Target, an Hpt domain-containing protein from Zooshikella: MEHIDLAALQELQEVMEDEYNQLVETFIRDSEQRIAAMDEALAEHDAEQMRELAHSLKGSCLNMFITPLAHLAREIENLARERQLEPISPLILGLQQEFKTVSRLLKETLTD

Starting antibody Fv, heavy-chain and light-chain variable domains: VH: EVQLVESGGGLVQPGGSLRLSCAASGFSIRFSPTHWVRQAPGKGLEWVAATQVIEGTTTYADSVKGRFTISADTSKNTAYLQMNSLRAEDTAVYYCARGVIVSPYLFAYWGQGTLVTVSS VL: DIQMTQSPSSLSASVGDRVTITCRASQSIFDYLAWYQQKPGKAPKLLIYSASTLQSGVPSRFSGSRSGTDFTLTISSLQPEDFATYYCQQYFELATFGQGTKVEIK

This is the structural model for those sequences.
């Protein structure tokens, strides 16, 4: 399974032109912040905050054609909606690992 | 250069309908979220509706849900706001705004607005 | 559902003054807070996003900060072109604006 739909991302890159590098850098920074905030929401047993963070990350990933990461975020969102926080901890670990891979691949698409 | 140009505003009676257009240039509404934000005379800003073509979603403020429909025609790079069952409280300048792809409700670019007046 | 409470509603200041505007969120919005400037008859202009990051082309006299759910816009030395209405806006869940702060010339 592809971590990123690179063909769709290439089309986005062509449309964005000079803005593309900033888009990638913003995605990485914002996603790092959201994932870190999920650890806080879990520690505080805040299911609504967890749902909102996961929903936001899912949307950003879909818009960047990063489907596996979006699917992990959707699983977390669904569990948080049902207030089932215990299963989310291992999913956050999987999310962090997938995000590390996605971040590396996105950085390889940056242009001079 | 990014531009958003609204049109279609005017005077309409309560209960009437009106369709606003937002012609976008310098970016693609297929990829960028597109919004309507309104401002009643002398009042603050109120987000109204969003369309995110890639995600396949439309979203509405509670104050307009069921009465307004946002849509996009990507071949014309134009978004629309169909407003039905208009009320006096819908009187406002309606702005089209471009969201940021990874933060869809952050409004980096705005049109100059089109005035809708709902009055007898 | 996230409410943004902005204060003051208006203020009068002189060129060169330090101006501070505050905004409080009804729940945590992390750093998902933007500040806009609006002049009469014009559309809003994005000044700051992510609570403290200046938008390209915005003068460095503008700054933003966060403490918990409290956010501050500061203009370190007010200029004639800064007389306007300022809005905060959360973008964590949908979009909600503060009611605005009108900055007037004294």
């Amino acid at each position: 399974m592809e971590h990123i739909d690179l063909a769709a991302l290439q089309e986005l890159q062509e449309v964005m032109e000079d803005e593309y590098n900033q888009l990638v850098e913003t995605f990485i920074r914002d996603s790092e912040q959201r994932i870190a905030a999920m650890d806080e929401a879990l520690a505080e047993h805040d299911a609504e905050q967890m749902r909102e963070l996961a929903h936001s990350l899912k949307g950003s990933c879909l818009n960047m054609f990063i489907t596996p990461l979006a699917h992990l975020a959707r699983e977390i969102e669904n569990l948080a909606r049902e207030r089932q926080l215990e299963p989310i901890s291992p999913l956050i670990l999987g999310l962090q690992q997938e995000f590390k891979t996605v971040s590396r691949l996105l950085k390889e698409t940056l242009t001079d | 250069e990014v531009q958003l140009v609204e049109s279609g505003g005017g005077l309409v009676q309560p209960g009437g309908s009106l369709r606003l257009s937002c012609a976008a240039s310098g970016f693609s509404i297929r990829f960028s979220p597109t919004h309507w934000v309104r401002q009643a005379p002398g009042k603050g800003l109120e987000w109204v509706a969003a369309t995110q073509v890639i995600e396949g979603t439309t979203t509405y403020a509670d104050s307009v849900k069921g009465r307004f429909t946002i849509s996009a025609d990507t071949s014309k790079n134009t978004a629309y706001l169909q407003m039905n069952s208009l009320r006096a409280e819908d009187t406002a300048v309606y702005y089209c705004a471009r969201g940021v792809i990874v933060s869809p409700y952050l409004f980096a670019y705005w049109g100059q607005g089109t005035l809708v007046t709902v009055s007898s | 559902d996230i409410q943004m409470t902005q204060s003051p509603s208006s203020l009068s200041a002189s060129v060169g003054d330090r101006v501070t505007i505050t905004c409080r969120a009804s729940q945590s919005i992390f750093d998902y807070l933007a500040w806009y400037q609006q002049k009469p008859g014009k559309a809003p202009k994005l000044l700051i996003y992510s609570a403290s990051t200046l938008q390209s082309g915005v003068p460095s006299r503008f700054s933003g900060s966060r403490s918990g759910t409290d956010f501050t816009l500061t203009i370190s030395s007010l200029q004639p072109e800064d007389f306007a209405t300022y809005y905060c806006q959360q973008y964590f869940e949908l979009a909600t604006f503060g009611q605005g702060t009108k900055v007037e010339i004294k």

The site is mostly helical, spanning target residues from E11 to A37 and from Q49 to M64, plus F65 in a loop. Numbering runs sequentially along each chain, not by an antibody convention. All structures and effects on binding here come from computation, not experiment. Each design modifies the baseline, the best design so far, and is compared with it.

## Design 1

Problem: Heavy-chain Q52, in CDR-H2, hydrogen-bonds to target N63. What does Q to S at position 52 do?

Solution: It is expected to reduce affinity greatly, and no reliable pose emerges. Serine may be too short to reach N63.

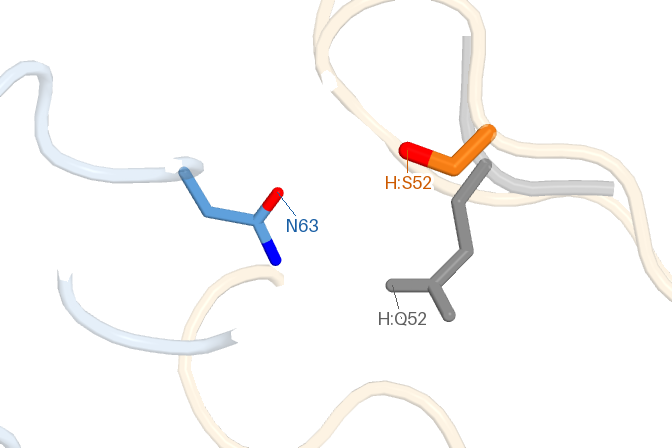
Heavy-chain Q to S at position 52 beside target N63, with the old side chain gray, the new one orange and target residues blue. Throughout, dashed lines are the polar contacts of just the one model drawn; the text goes by what most predictions agree on, which may be fewer bonds.

## Design 2

Problem: Light-chain Y49, a framework residue, makes no lasting target contact. What follows from Y to W at position 49?

Solution: The design is predicted to bind worse, with an uncertain pose. Contacts do not explain this, though the larger ring might crowd neighboring loops.

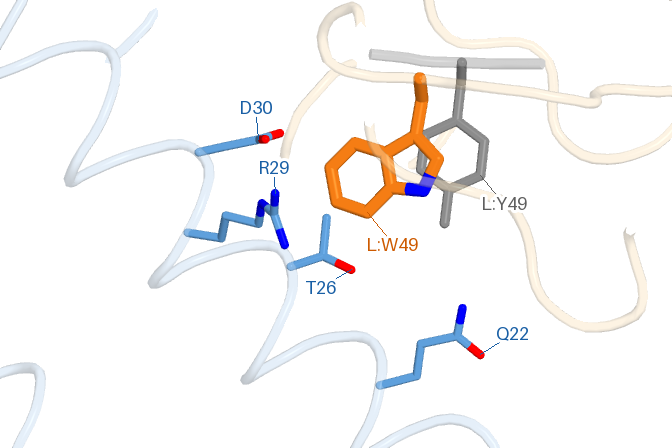
Light-chain Y to W at position 49, with target Q22, T26, R29 and D30.

## Design 3

Problem: In CDR-H3, heavy-chain R98 forms a salt bridge with target E19. Heavy-chain V102 nestles against target L23, T26, F27 and M64, its backbone bonding to S60. Light-chain S28 grazes target Q49. What happens with heavy-chain R to Y at position 98 and V to Q at position 102, plus light-chain S to Y at position 28?

Solution: Predicted binding is far worse, and the antibody cannot be placed reliably. Removing a charge pair and putting an amide into a hydrophobic patch are both plausible causes, but neither is isolated.

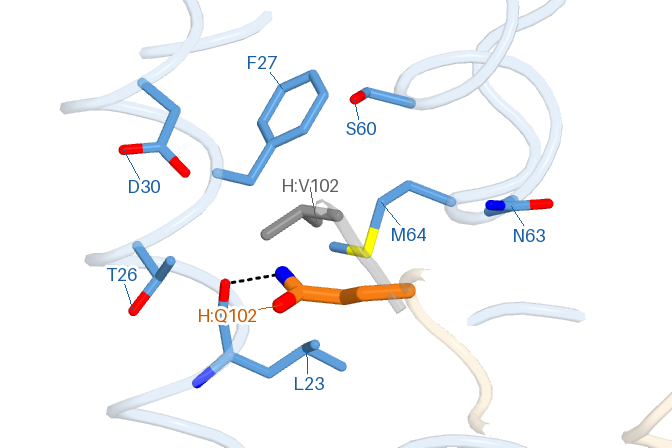
Heavy-chain V to Q at position 102, with target L23, T26, F27, D30, S60, N63 and M64.

## Design 4

Problem: Heavy-chain F31, in CDR-H1, rests against target E11, L12, V15 and F65. How does F to P at position 31 fare?

Solution: A large drop in affinity is expected, with no dependable pose. Proline probably cannot cover this largely nonpolar surface and may also distort the loop.

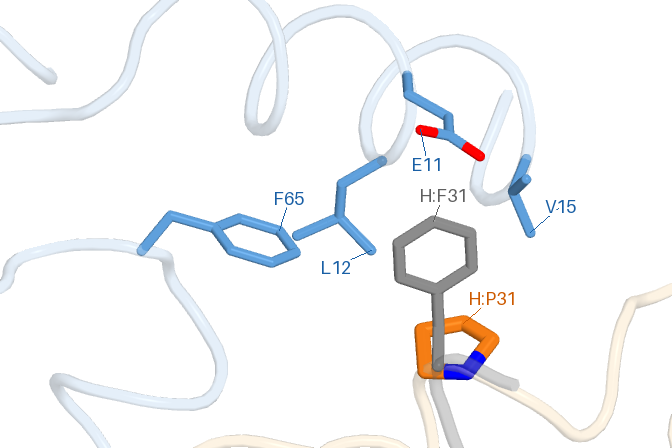
Heavy-chain F to P at position 31, with target E11, L12, V15 and F65.

## Design 5

Problem: Heavy-chain S103 hydrogen-bonds to target D30, and light-chain D31 brushes target Q33. What comes of heavy-chain S to D at position 103 with light-chain D to F at position 31?

Solution: The pair is expected to enhance affinity and becomes the baseline. Heavy-chain D103 forms a salt bridge with target R34 despite sitting near the like-charged D30, while light-chain F31 still only brushes Q33. The heavy-chain V102 backbone switches from target S60 to R34, and hydrogen bonds from heavy-chain Q52 and light-chain Q27 disappear. The bridge may help, but the substitutions cannot be credited separately.

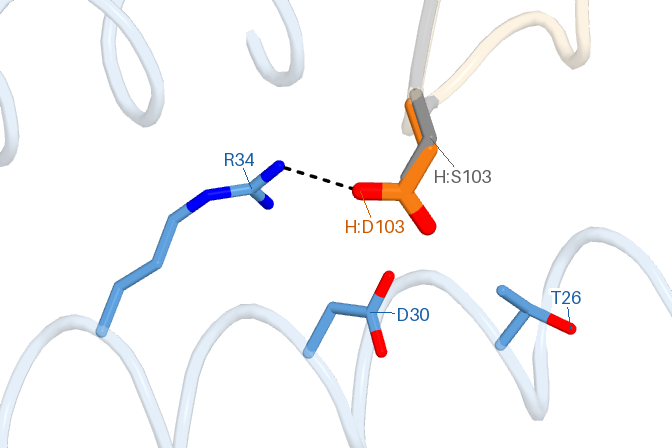
Heavy-chain S to D at position 103, with target T26, D30 and R34.

## Design 6

Problem: Light-chain F30, in CDR-L1, lies against target A37, Q49 and L53. What is the effect of F to I at position 30?

Solution: This design is predicted to bind far worse. Isoleucine keeps A37 and L53 but loses Q49, and light-chain E93 slips off target E52, although the heavy-chain V102 backbone regains target S60. In this setting, the smaller side chain may support the light-chain contacts less well.

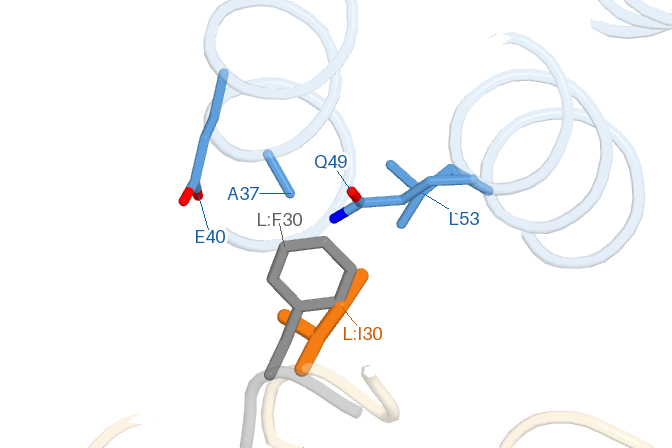
Light-chain F to I at position 30, with target A37, E40, Q49 and L53.

## Design 7

Problem: Heavy-chain I101 touches target M16, L23 and N63, with a backbone hydrogen bond to N63. Light-chain F92, in CDR-L3, covers target E52 and L53. What about heavy-chain I to L at position 101 with light-chain F to R at position 92?

Solution: Expected affinity falls sharply, and the pose is unresolved. Altered branching could spoil the fit at 101, or arginine could suit L53 poorly; either or both may be responsible.

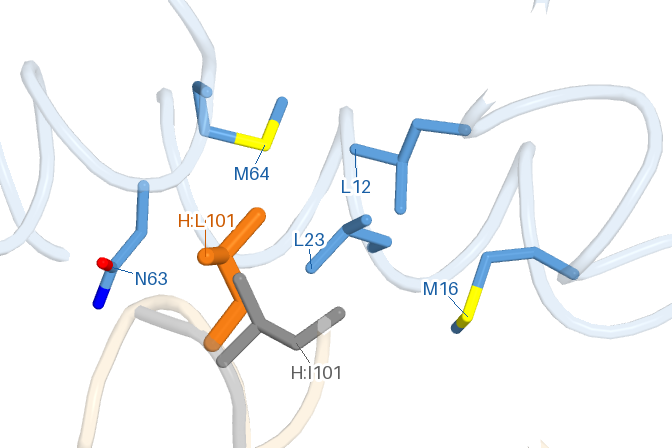
Heavy-chain I to L at position 101, overlaid on the baseline pose, with target L12, M16, L23, N63 and M64.

## Design 8

Problem: Light-chain E93 leans on target E52 despite their shared charge. What does E to D at position 93 change?

Solution: It is expected to reduce affinity. Aspartate stays near E52 but no longer packs against it, so the repulsion probably remains without the compensating contact.

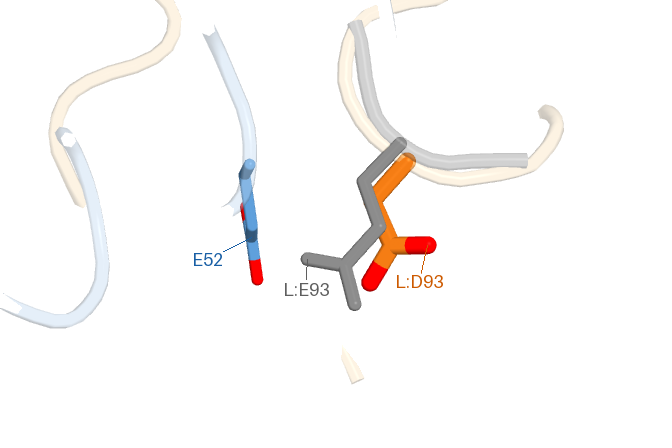
Light-chain E to D at position 93, with target E52.

## Design 9

Problem: Heavy-chain S28 grazes target V15, heavy-chain I54 contacts target F65, and light-chain F31 grazes target Q33. What results from heavy-chain S to R at position 28 and I to V at position 54, plus light-chain F to S at position 31?

Solution: Binding is predicted to be much worse, and no trustworthy pose is found. Valine may cover F65 less well, but the other substitutions could matter as much.

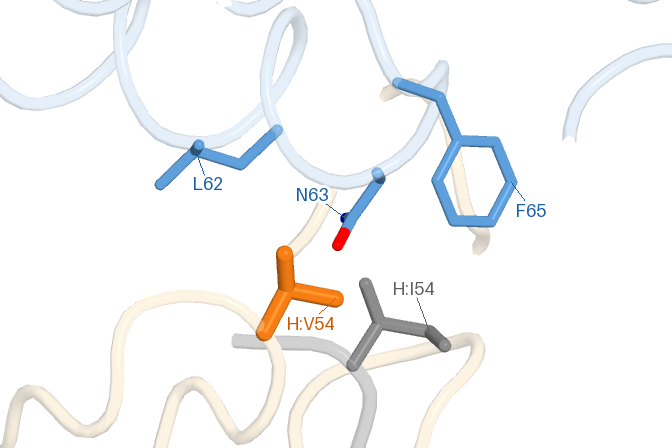
Heavy-chain I to V at position 54, with target L62, N63 and F65.

## Design 10

Problem: Heavy-chain R98 pairs with target E19. How does R to K at position 98 compare?

Solution: It is expected to reduce affinity greatly. Lysine holds no stable target contact, and heavy-chain I101 loses target M16. Charge alone seems insufficient; arginine's reach and broad guanidinium group may help position this loop.

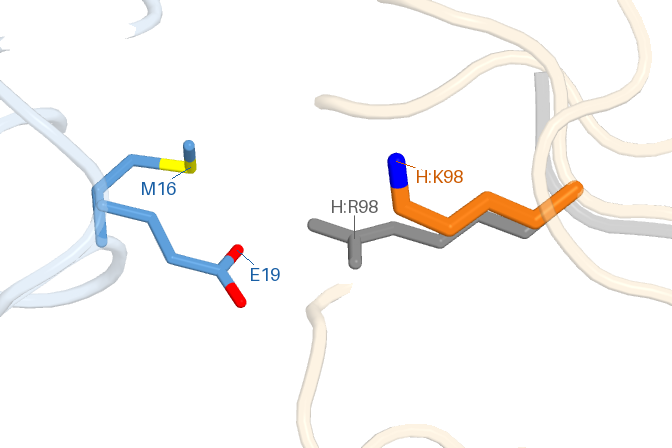
Heavy-chain R to K at position 98, with target M16 and E19.

## Design 11

Problem: Light-chain Y32 both lies against and hydrogen-bonds to target R34. What happens with Y to F at position 32?

Solution: The design is predicted to bind far better and becomes the baseline. The ring stays on R34 without the hydrogen bond. The heavy-chain V102 backbone regains target S60, and light-chain E93 forms a salt bridge with target R51. Removing the hydroxyl may let the interface settle more favorably.

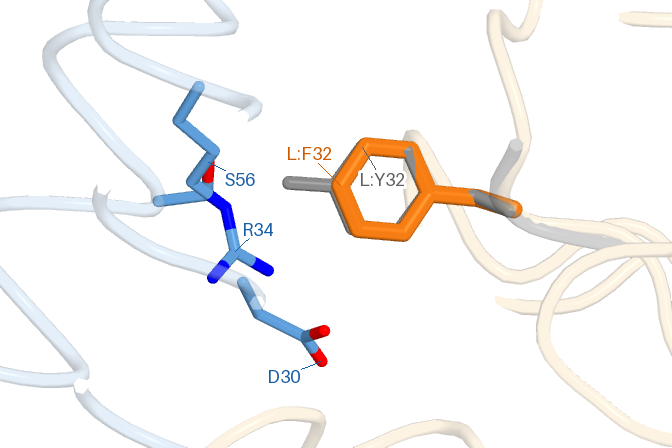
Light-chain Y to F at position 32, with target D30, R34 and S56.

## Design 12

Problem: Heavy-chain E55, in CDR-H2, now only skims target G59 and N63. What follows from E to Q at position 55?

Solution: This substitution is expected to enhance affinity and is carried forward. Glutamine hydrogen-bonds to N63 and the G59 backbone and touches target L62. Light-chain Q27 regains its bond to target E52, while light-chain E93 loses target R51 and E52. The amide probably suits this spot because it can donate hydrogen bonds, unlike a carboxylate.

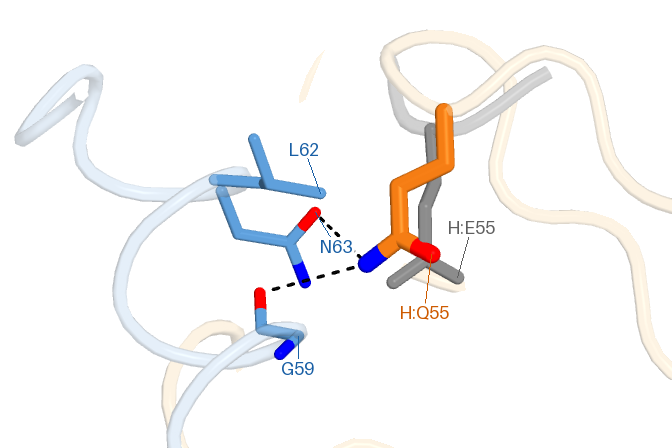
Heavy-chain E to Q at position 55, with target G59, L62 and N63.

## Design 13

Problem: Heavy-chain S32 and V100 have no persistent target contacts, while light-chain F30 touches target A37, Q49 and L53. What comes of heavy-chain S to H at position 32 and V to G at position 100, plus light-chain F to I at position 30?

Solution: Predicted binding is better, and all three enter the baseline. Heavy-chain H32 grazes target M16, heavy-chain G100 makes no lasting contact, and light-chain I30 keeps only A37. Target M64 passes from heavy-chain V102 to I101, while light-chain Q27 gains target Q49 and light-chain F32 gains target D30. The heavy-chain R98 bridge and the V102 backbone bond to target R34 vanish.

Since the light-chain substitution alone is unfavorable in design 6, context seems to matter. Glycine might let CDR-H3 rearrange, but no substitution is isolated.

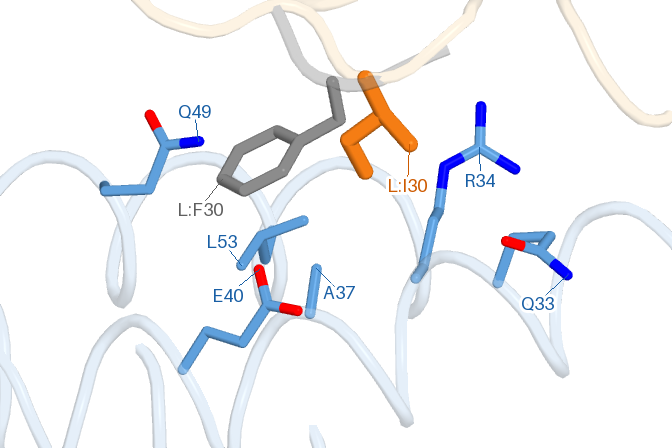
Light-chain F to I at position 30, with target Q33, R34, A37, E40, Q49 and L53.

## Design 14

Problem: Heavy-chain I54 sits against target F65. How does I to Y at position 54 fare?

Solution: The design is predicted to bind worse. Tyrosine still touches F65, so the contacts offer no clear explanation; its bulk may fit less comfortably.

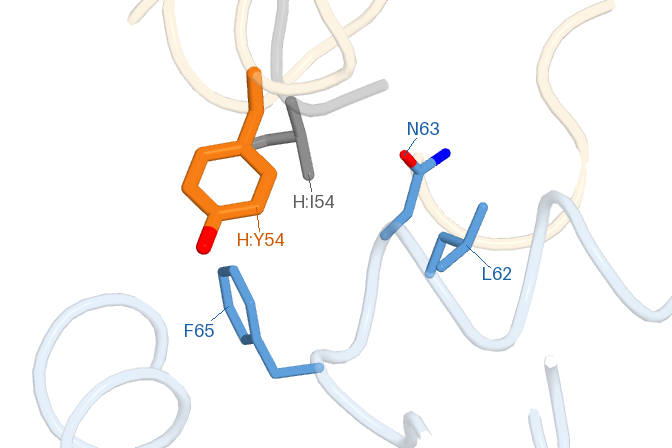
Heavy-chain I to Y at position 54, with target L62, N63 and F65.

## Design 15

Problem: Heavy-chain D103 bridges to target R34 while close to target D30. What does D to N at position 103 do?

Solution: Expected affinity is about the same, and the baseline stays. Asparagine hydrogen-bonds to both residues, so relief from repulsion plausibly offsets the lost salt bridge.

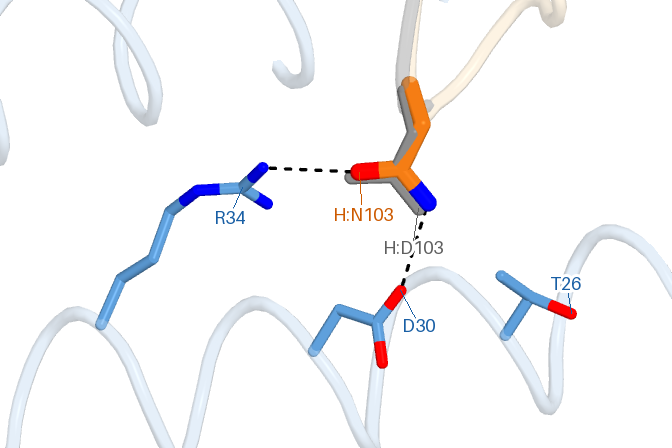
Heavy-chain D to N at position 103, with target T26, D30 and R34.

## Design 16

Problem: Heavy-chain Q52 again hydrogen-bonds to target N63 in this baseline. What is the effect of Q to N at position 52?

Solution: The design is predicted to bind about as well, so glutamine is retained. Asparagine preserves the bond. Together with design 1, this suggests that an amide matters more than its exact length.

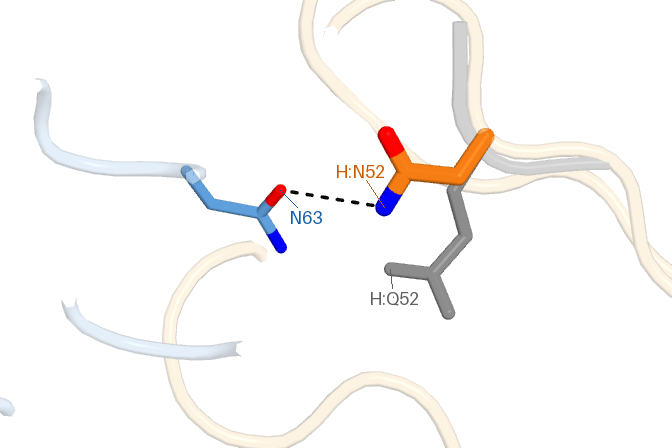
Heavy-chain Q to N at position 52, with target N63.

## Design 17

Problem: Heavy-chain R30 forms a salt bridge with target E11. Light-chain F31 now touches target D30 and Q33. Light-chain F92 covers target Q49, E52 and L53, its backbone bonding to S56. What results from heavy-chain R to G at position 30, plus light-chain F to W at positions 31 and 92?

Solution: The combination is expected to reduce affinity substantially. Glycine loses E11. The tryptophans hydrogen-bond to Q33 and E52 but give up D30, Q49 and S56. Light-chain Q27, S28 and I30 also lose contacts, while light-chain E93 regains target R51 but nears target E48. The lost heavy-chain bridge, the bulkier rings or both could be responsible.

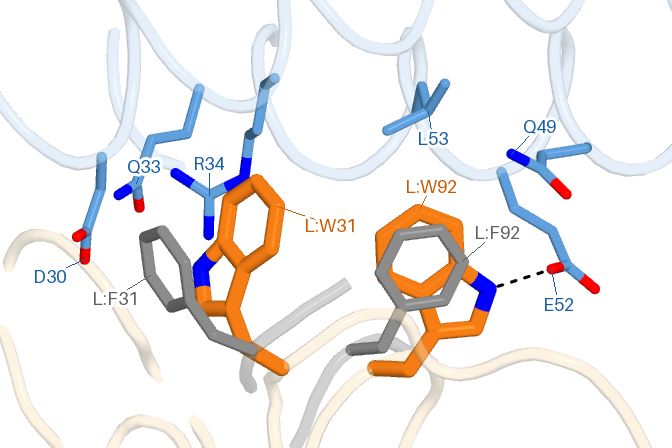
Light-chain F to W at positions 92 and 31, with target D30, Q33, R34, Q49, E52 and L53.

## What the predictions favor

Design 13 is the best overall, with a confidently modelled interface and much better predicted binding than the start.

Its sequence: VH: EVQLVESGGGLVQPGGSLRLSCAASGFSIRFHPTHWVRQAPGKGLEWVAATQVIQGTTTYADSVKGRFTISADTSKNTAYLQMNSLRAEDTAVYYCARGGIVDPYLFAYWGQGTLVTVSS VL: DIQMTQSPSSLSASVGDRVTITCRASQSIIFFLAWYQQKPGKAPKLLIYSASTLQSGVPSRFSGSRSGTDFTLTISSLQPEDFATYYCQQYFELATFGQGTKVEIK

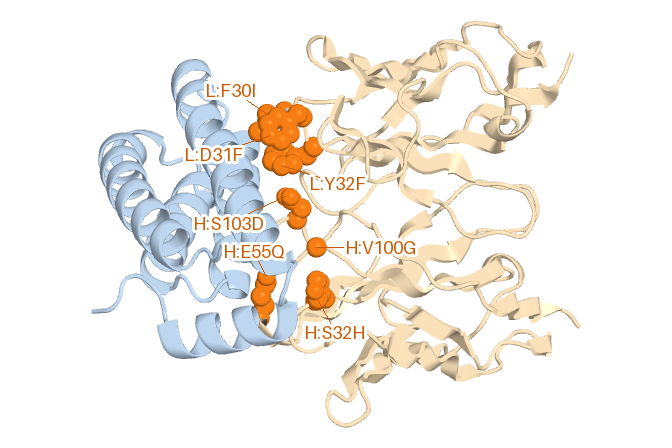
The final complex, with the target pale blue, the binder pale orange and side chains differing from the start as orange spheres.

The predictions favor hydrophobic heavy-chain side chains on the target's nonpolar patches: F31 against L12, V15 and F65, I54 against F65, and I101 and V102 across L23, F27 and M64. Target N63 suits amides, with Q or N at heavy-chain 52 and Q at 55. Between target D30 and R34, heavy-chain 103 accepts D or N. Heavy-chain R30 pairs with target E11, although its contribution is never isolated.

On the light-chain side, F is favored over Y at 32 against target R34, while F31 covers target D30 and Q33, and F92 covers Q49, E52 and L53. Isoleucine at light-chain 30 is favored only in combination with other changes.

The predictions argue against heavy-chain P31, S52, Y54 and K98, and light-chain W49 and D93. Arginine at heavy-chain 98 remains the safer choice, even though its salt bridge is absent from the final model.